A nanobody against an Arabidopsis Bet v I/major latex protein

The target was a Bet v I/major latex protein domain-containing protein from Arabidopsis, possibly represented here by a single domain. The site lay across several strands and an adjoining loop and helix, where charged and hydrophobic side chains mingled.

Target sequence: MHVSKATRYIQGCDLLEGEWGKVGSILLWKLTFDGEPRVSKDRIEGIDVEKNVIQWRVLEGPLKKEYKSFLKTMKVSPKKGGTGSVVKWNMKYERIDEKVVHPERLLKFFVQVITEVDQYLLSED

Starting nanobody, 114 residues: QVQLQESGGGLVQAGGSLRLSCAASGSISEYDHLGWYRQAPGKQREFVAISTEDKNYYAGSVKGRFTISRDNAKNTVYLQMNSLEPEDTAVYYCNVLRGYRLYWGQGTQVTVSA

The two are predicted to dock like this:
């Protein structure tokens, strides 16, 4: 999934290594979080086209200062009883210590990002 | 807080070489990422090369021809561009990542004539 089009929250996504949509590819996400530009280097660790699942692991970025590991999984499913899709996020992480907050704000951010990407794609049809 | 100044651009014939420099106001050894991007007329800014903690990465279109490097003593990031092609014509921007922020230079023009 390419989310590199400009939105309020996504400034760009670069393919540093591999191929778009391939496991093992390295991506550099340029995001605006809490009004601040942030960068995350991620590896695609899983793709299941039949189940519409994509999984990224954070390799470098501000999250690595608070989390020893951070894995993001996104699944897109058809919406029951209607048109459209349901997007589910799962985050598996290990905090550096117990003083690090759980990433609830980050989860809300990704929900907002998906909402904006969906609207952008609809407007480009 | 971080100031960047690119230099080394100019006009070059296809097949030629140029070396771009980016002088940083702070110590580049403390930056997370150092990179080069470019923007051709009518196109979006695109990734060219980036130096990260583990290794250097290159866009497929420049791999094997361009090399990113740094000189920590001079606080300078370089882009060595060999075997230049007309499609490499663009404004080249350096950037750095420090403290979760991206900082950009003002750009330097590279023009490759056939």
């Amino acid at each position: 999934m390419h989310v590199s089009k400009a939105t309020r929250y996504i400034q760009g996504c670069d393919l540093l290594e591999g191929e778009w949509g391939k496991v093992g590819s390295i991506l550099l996400w340029k995001l605006t979080f809490d009004g601040e530009p942030r960068v995350s280097k991620d590896r695609i660790e899983g793709i299941d086209v039949e189940k519409n699942v994509i999984q990224w692991r954070v390799l470098e970025g501000p999250l690595k200062k608070e989390y020893k590991s951070f894995l993001k999984t996104m699944k897109v499913s058809p919406k029951k009883g209607g048109t459209g899709s349901v997007v589910k996020w799962n985050m598996k992480y290990e905090r550096i210590d117990e003083k690090v907050v759980h990433p609830e704000r980050l989860l809300k951010f990704f929900v907002q990002v998906i909402t904006e990407v969906d609207q952008y794609l609809l407007s480009e049809d | 807080q971080v100031q960047l100044q690119e230099s080394g651009g100019g006009l070059v014939q296809a097949g030629g070489s140029l070396r771009l420099s980016c002088a940083a106001s702070g110590s580049i050894s403390e930056y997370d990422h150092l990179g080069w991007y470019r923007q051709a007329p009518g196109k979006q800014r695109e990734f060219v090369a980036i130096s990260t903690e583990d290794k250097n990465y290159y866009a497929g279109s420049v791999k094997g021809r361009f090399t990113i490097s740094r000189d920590n003593a001079k606080n300078t990031v370089y882009l060595q561009m060999n075997s230049l092609e007309p499609e490499d014509t663009a404004v080249y921007y350096c950037n750095v990542l420090r403290g979760y922020r991206l900082y950009w230079g003002q750009g330097t023009q590279v023009t490759v004539s056939a």

All structures and binding outcomes were predicted from models of the complex, and none was measured. Numbering runs sequentially along each chain, without an antibody scheme. Each mutant was made from, and compared with, the best design so far, called the template.

1. With lysine in place of Tyr57 and phenylalanine in place of Tyr100, the mutant was predicted to bind less tightly than the template. In CDR2, Tyr57 had lain against target Leu16, Glu17, Ile26 and Lys41, hydrogen-bonding to the last. In CDR3, Tyr100 had rested on target Pro62 and Lys65. The mutant could not be placed reliably, and neither edit could be blamed alone.

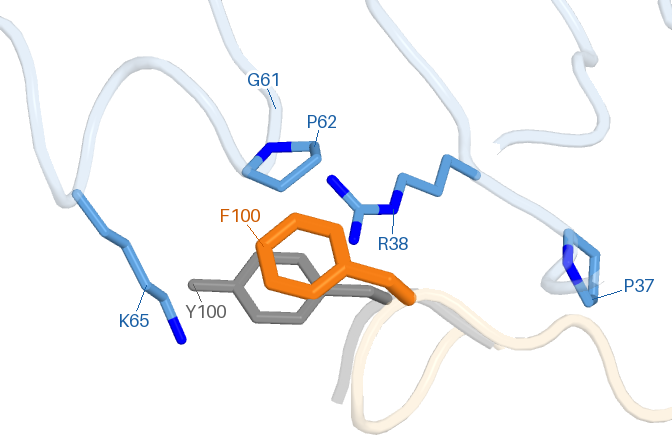
Phenylalanine in place of Tyr100, overlaid on the earlier pose near target Pro62 and Lys65, with the old side chain gray, the new one orange and target residues blue. Dashes in these pictures mark polar contacts in a single prediction; the description keeps to bonds found in a majority of the models.

2. With glycine in place of Glu53 and asparagine in place of Tyr57, the binder was expected to underperform the template. No dependable pose emerged. Glu53 had only grazed target Glu60, so losing the broad ring of Tyr57 seemed the likelier cause.

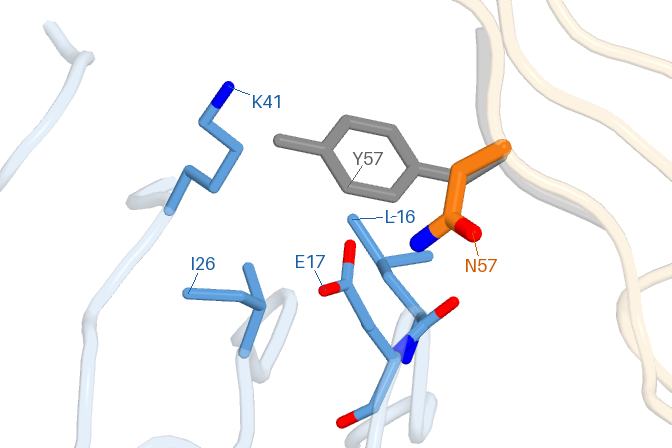
Asparagine in place of Tyr57, overlaid on the earlier pose beside target Leu16, Glu17, Ile26 and Lys41.

3. Phenylalanine in place of Tyr57 and alanine in place of Leu97 made a poorer predicted binder, again with an uncertain pose. Phenylalanine lacked the hydroxyl for bonding to target Lys41, while alanine offered little to cover target Val39, where Leu97 had sat. Either loss could have mattered.

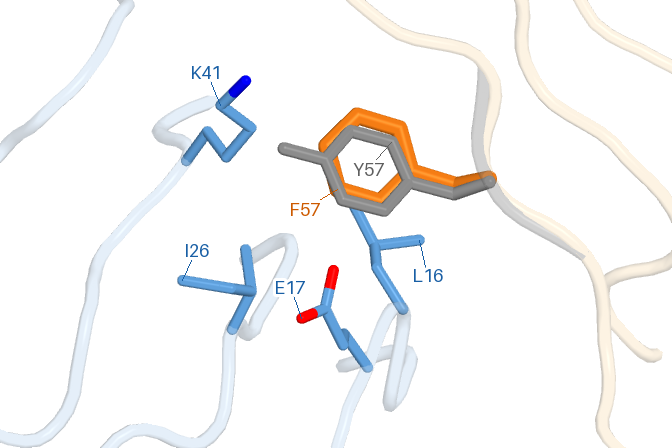
Phenylalanine in place of Tyr57, overlaid on the earlier pose beside target Leu16, Glu17, Ile26 and Lys41.

4. For aspartate in place of Gly99, predicted binding improved. Neither residue made a persistent contact from this CDR3 position, and the binder's Tyr57 stopped packing against target Lys41, so the contacts did not explain the gain. This mutant became the template.

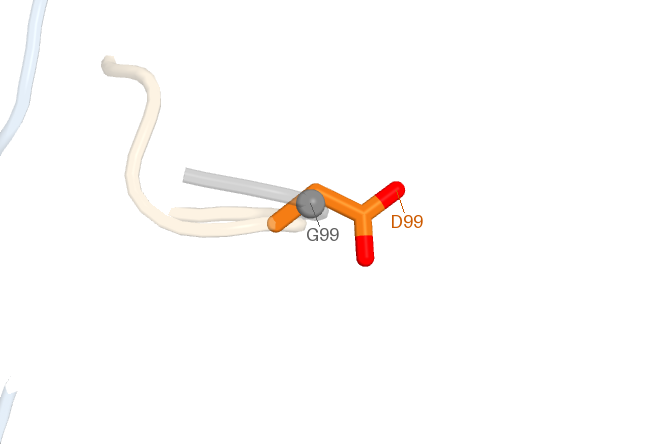
Aspartate in place of Gly99, with no target residue near enough to draw.

5. Phenylalanine in place of Tyr100 with asparagine in place of Arg101 was expected to lower affinity sharply. Tyr100 had covered target Gly61, Pro62 and Lys65 and made a main-chain hydrogen bond with Val39. Arg101 had formed a salt bridge with target Glu36 and leaned on Pro37, despite the like charge of nearby Arg38. The mutant found no convincing pose, perhaps because neutral asparagine could not replace that bridge.

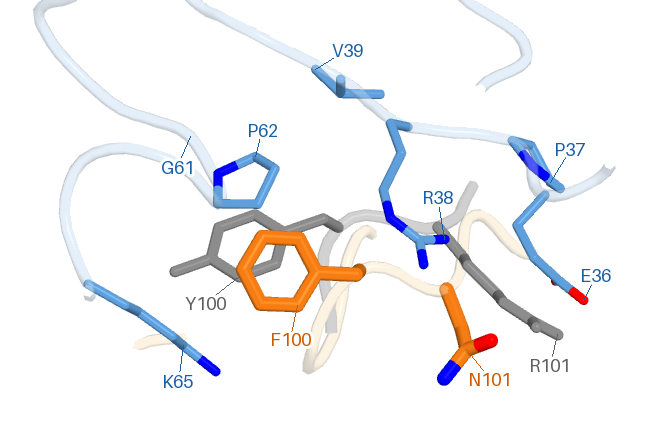
Phenylalanine in place of Tyr100 and asparagine in place of Arg101, overlaid on the earlier pose near target Glu36, Arg38 and Pro62.

6. Serine in place of Thr52 with isoleucine in place of Leu97 was likely beneficial for binding in the models. Serine, like threonine, only brushed target Lys41, and isoleucine kept the hydrophobic contact with target Val39. The binder's Arg101 newly packed against target Arg38, suggesting a subtle resettling of CDR3. Both edits were carried forward.

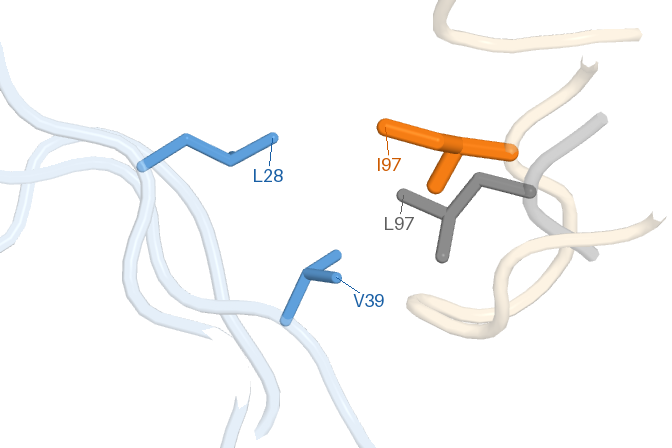
Isoleucine in place of Leu97, with target Leu28 and Val39.

7. With arginine in place of Lys55 and phenylalanine in place of Tyr100, the mutant was predicted to bind about as tightly as the template. Arginine preserved the salt bridge to target Glu17, and phenylalanine reproduced the tyrosine's packing and main-chain bond. The hydroxyl thus looked dispensable here, pointing to the partner edits in mutants 1 and 5. The template stayed unchanged.

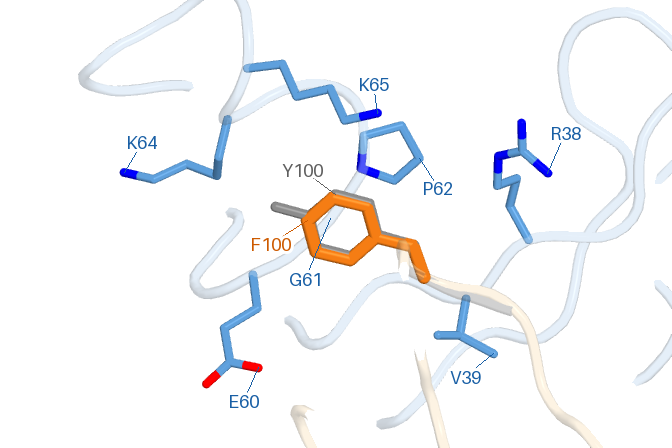
Phenylalanine in place of Tyr100, with target Val39, Gly61, Pro62 and Lys65.

8. With threonine in place of Tyr100 and aspartate in place of Arg101, the binder was expected to fall far behind the template. Its placement was unreliable. Threonine was probably too small to cover target Gly61, Pro62 and Lys65, and aspartate put a negative charge where arginine had paired with target Glu36.

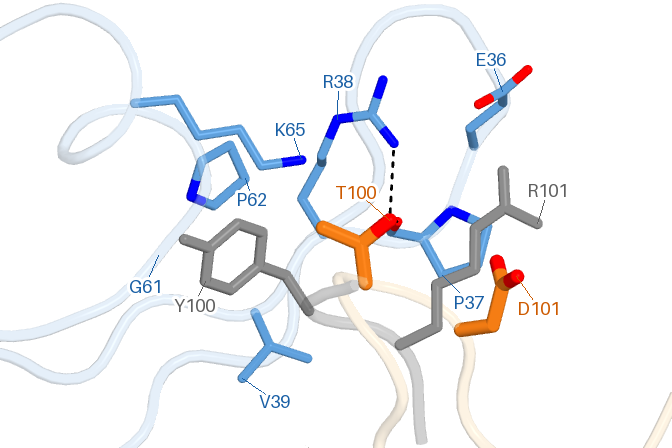
Threonine in place of Tyr100 and aspartate in place of Arg101, with target Glu36, Arg38, Pro62 and Lys65.

9. Tyrosine in place of Ser52 and leucine in place of Asp99 made a much poorer predicted binder, with no trustworthy pose. In the current template, Asp99 formed a salt bridge with target Lys65, which leucine could not do. Tyrosine may also have crowded the space beside target Lys41, which serine had just touched.

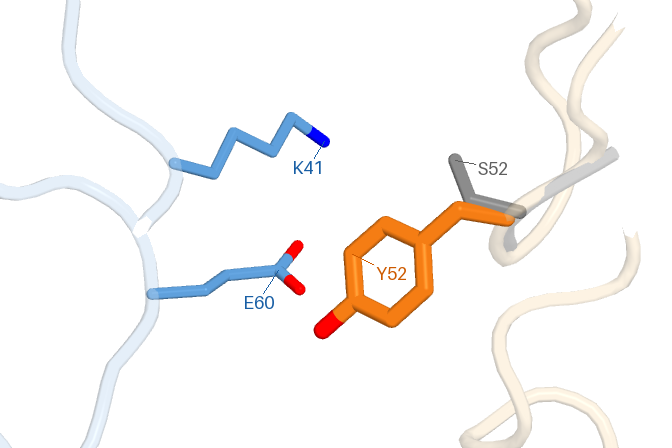
Tyrosine in place of Ser52, overlaid on the earlier pose near target Lys41 and Glu60.

10. For asparagine in place of Tyr58, predicted binding held steady. Both residues only skimmed target Leu16, so this CDR2 position appeared peripheral, unlike its neighbor Tyr57. The edit was not kept.

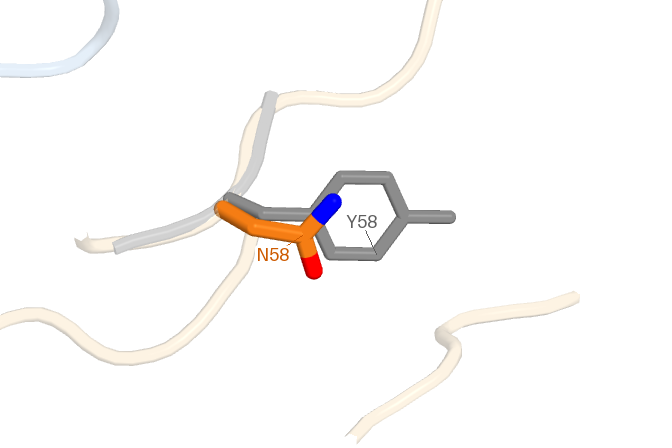
Asparagine in place of Tyr58, with no target residue near enough to draw.

11. Asparagine in place of Tyr100 with glycine in place of Arg101 was expected to lower affinity. The aromatic packing, main-chain bond and bridge to target Glu36 gave way to glancing contacts with target Pro37, and the binder's Leu102 left target Lys30 and Val39. New contacts from Ile50 to target Leu16 and from Ser52 to target Glu60 apparently could not compensate for this loosening of CDR3.

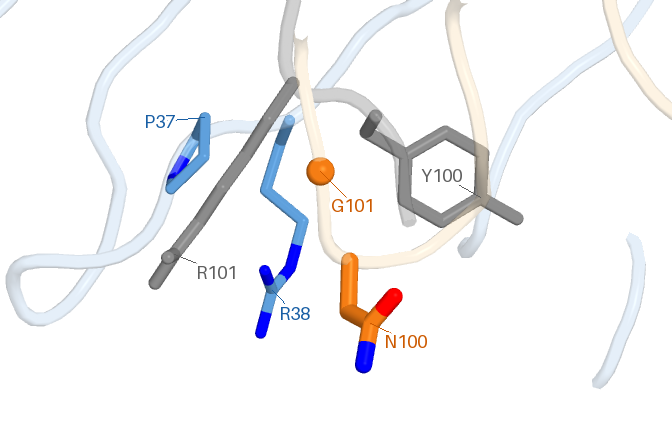
Asparagine in place of Tyr100 and glycine in place of Arg101, with the old binder overlaid on the new pose near target Pro37 and Arg38.

12. Asparagine in place of Lys55 with glutamine in place of Tyr100 was likely very detrimental to binding in the models. Asparagine lost the bridge to target Glu17. Glutamine bonded to the backbone of target Val39 and packed on Val39 and Pro62, but missed Gly61 and Lys65. The binder also lost Asp99's bridge to target Lys65 and Arg101's packing on target Arg38, so both loops appeared to suffer.

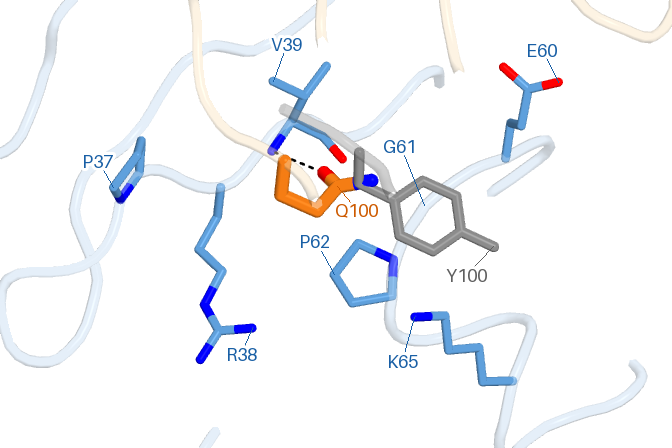
Glutamine in place of Tyr100, with target Val39, Gly61, Pro62 and Lys65.

13. With glutamate in place of both Asp54 and Leu102, the mutant was predicted to bind more tightly than the template. Glu102 kept the leucine's packing on target Lys30 and Val39 and added a salt bridge to Lys30, which also gained a hydrogen bond from framework Tyr37. Glu54 lost the aspartate's bridge to target Lys41 and remained near the like-charged target Glu60, while the binder's His33 switched its hydrogen bond from Glu60 to Lys41. The pairing with Lys30 was a plausible, though not isolated, source of the gain. Both edits entered the template.

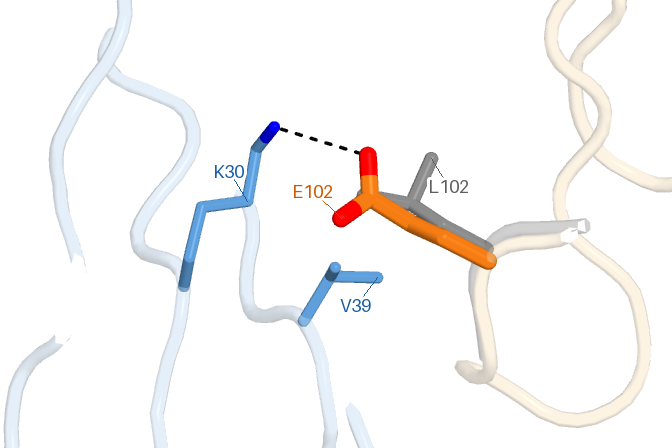
Glutamate in place of Leu102, with target Lys30 and Val39.

14. With glycine in place of Asp99 and isoleucine in place of Tyr100, the binder was expected to trail the template badly. No credible pose was found. Asp99 had only grazed target Arg38 in this template, but glycine undid an earlier gain. Branched isoleucine probably could not mimic the flat ring spanning target Glu60, Gly61, Pro62 and Lys65.

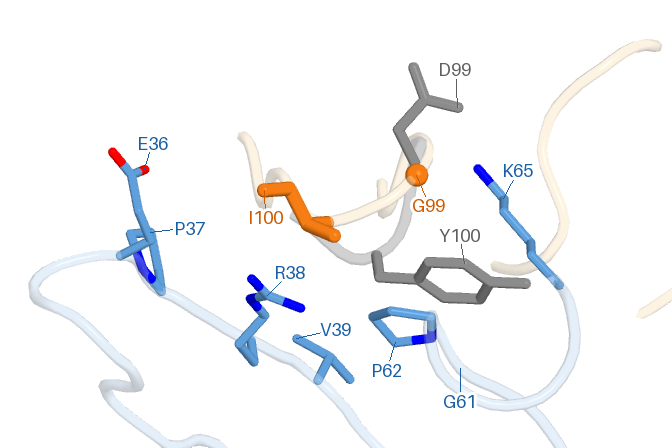
Isoleucine in place of Tyr100 and glycine in place of Asp99, with target Arg38, Val39, Pro62 and Lys65.

15. Tryptophan in place of Glu102 made a far poorer predicted binder. The indole reached beyond target Lys30 and Val39 to Gln11, Leu31, Pro37 and Arg38, but gave up the salt bridge. Wider contact apparently did not repay the lost charge pair, and the bulk may itself have been awkward.

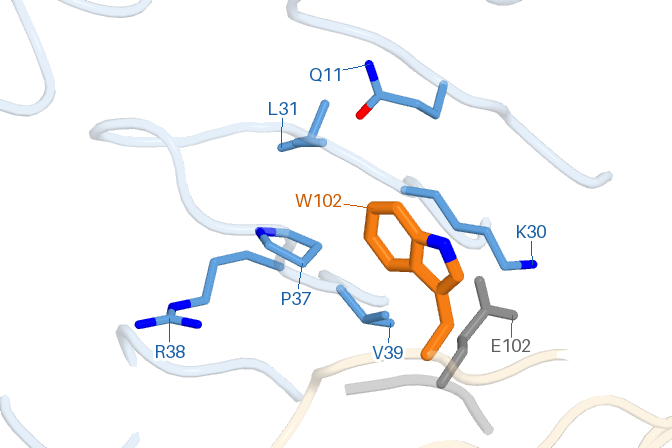
Tryptophan in place of Glu102, with target Gln11, Lys30, Leu31, Pro37, Arg38 and Val39.

16. For leucine in place of both Ile97 and Glu102, predicted binding worsened. These reversions preserved the packing on target Val39 and Lys30, but Lys30 lost its salt bridge and its bond to the binder's Tyr37. The binder's His33 bonded to target Glu60 again and merely packed against Lys41. This again suggested a preference for an acid at 102, although position 97 may have contributed.

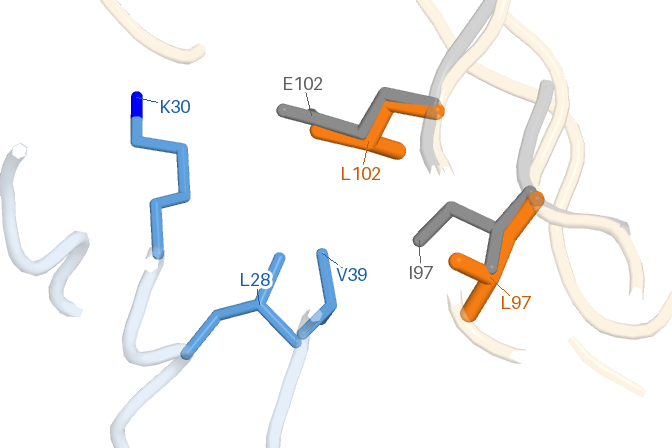
Leucine in place of Glu102 and Ile97, with target Leu28, Lys30 and Val39.

17. Aspartate in place of His33 with arginine in place of Glu53 was expected to raise affinity. In CDR1, Asp33 turned a hydrogen bond with target Lys41 into a salt bridge. The binder's Ser52 gained a bond to that lysine as Tyr57 lost one; Tyr57 packed on target Ile26, and Tyr100 bonded to target Glu60. Arg53, like the glutamate, made no lasting contact, though it may have eased repulsion near Glu60. The pair was carried forward, its credit undivided.

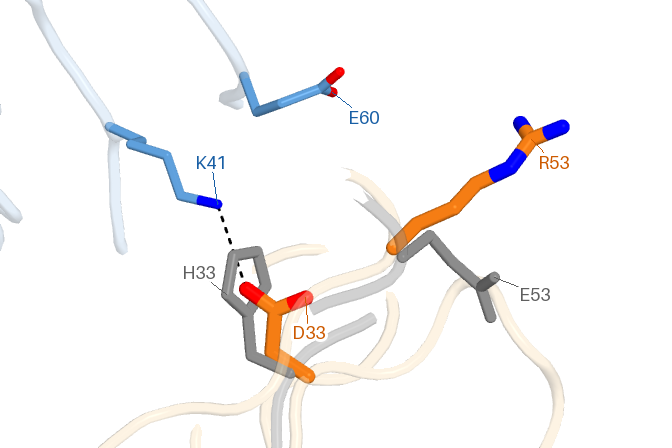
Aspartate in place of His33 and arginine in place of Glu53, with target Lys41 and Glu60.

18. Tryptophan in place of Glu102, on this newer template, was likely detrimental to binding in the models. It spread over target Gln11, Lys30, Pro37, Arg38 and Val39, again without the salt bridge. The binder's Asp99 also lost its bridge to target Lys65, and Tyr100 let go of target Glu60, suggesting that the large ring disturbed CDR3.

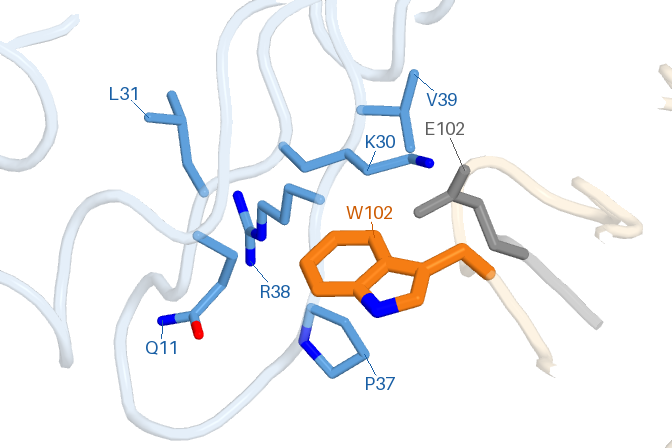
Tryptophan in place of Glu102, with target Gln11, Lys30, Pro37, Arg38 and Val39.

Mutant 17 was the best design, predicted to bind far better than the starting nanobody and with a confidently modelled interface. It differed from the start by carrying Asp33, Ser52, Arg53, Glu54, Ile97, Asp99 and Glu102.

Final sequence: QVQLQESGGGLVQAGGSLRLSCAASGSISEYDDLGWYRQAPGKQREFVAISSREKNYYAGSVKGRFTISRDNAKNTVYLQMNSLEPEDTAVYYCNVIRDYREYWGQGTQVTVSA

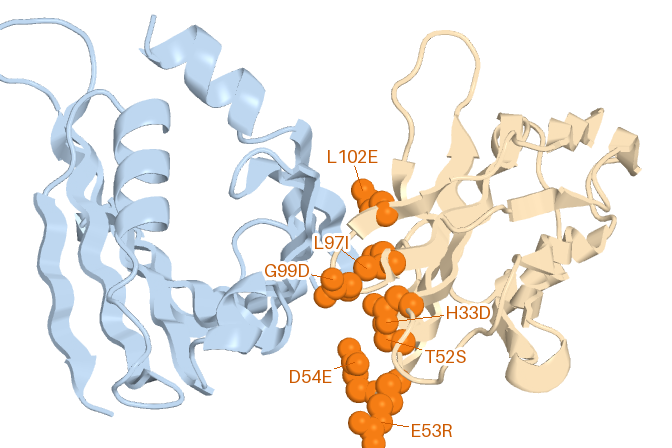
The final complex, with the target pale blue, the binder pale orange and the side chains that differ from the start shown as orange spheres.

Overall, the predictions favored complementary charges around a few packing contacts. Binder acids met the target's lysines: Glu102 paired with Lys30, Asp99 in some models with Lys65, and Asp33 and Glu54 with Lys41 in the final model, helped by the small, polar Ser52. Binder bases met the target's glutamates, with lysine or arginine at 55 facing Glu17 and Arg101 facing Glu36.

For packing, the models favored an aromatic ring at binder position 100 over target Gly61, Pro62 and Lys65, tyrosine at 57 over target Leu16 and Ile26, and a branched hydrophobe at 97 on target Val39. Framework Tyr37 and Phe47, never varied, covered target Asp14 to Leu16, while binder position 58 tolerated a smaller residue. The clearest thing to avoid was tryptophan at 102. Replacing Tyr57, removing the ring at 100, losing the charge at 55, 99 or 101, shrinking 97 and enlarging 52 also looked unfavorable, though each was tested only alongside another edit.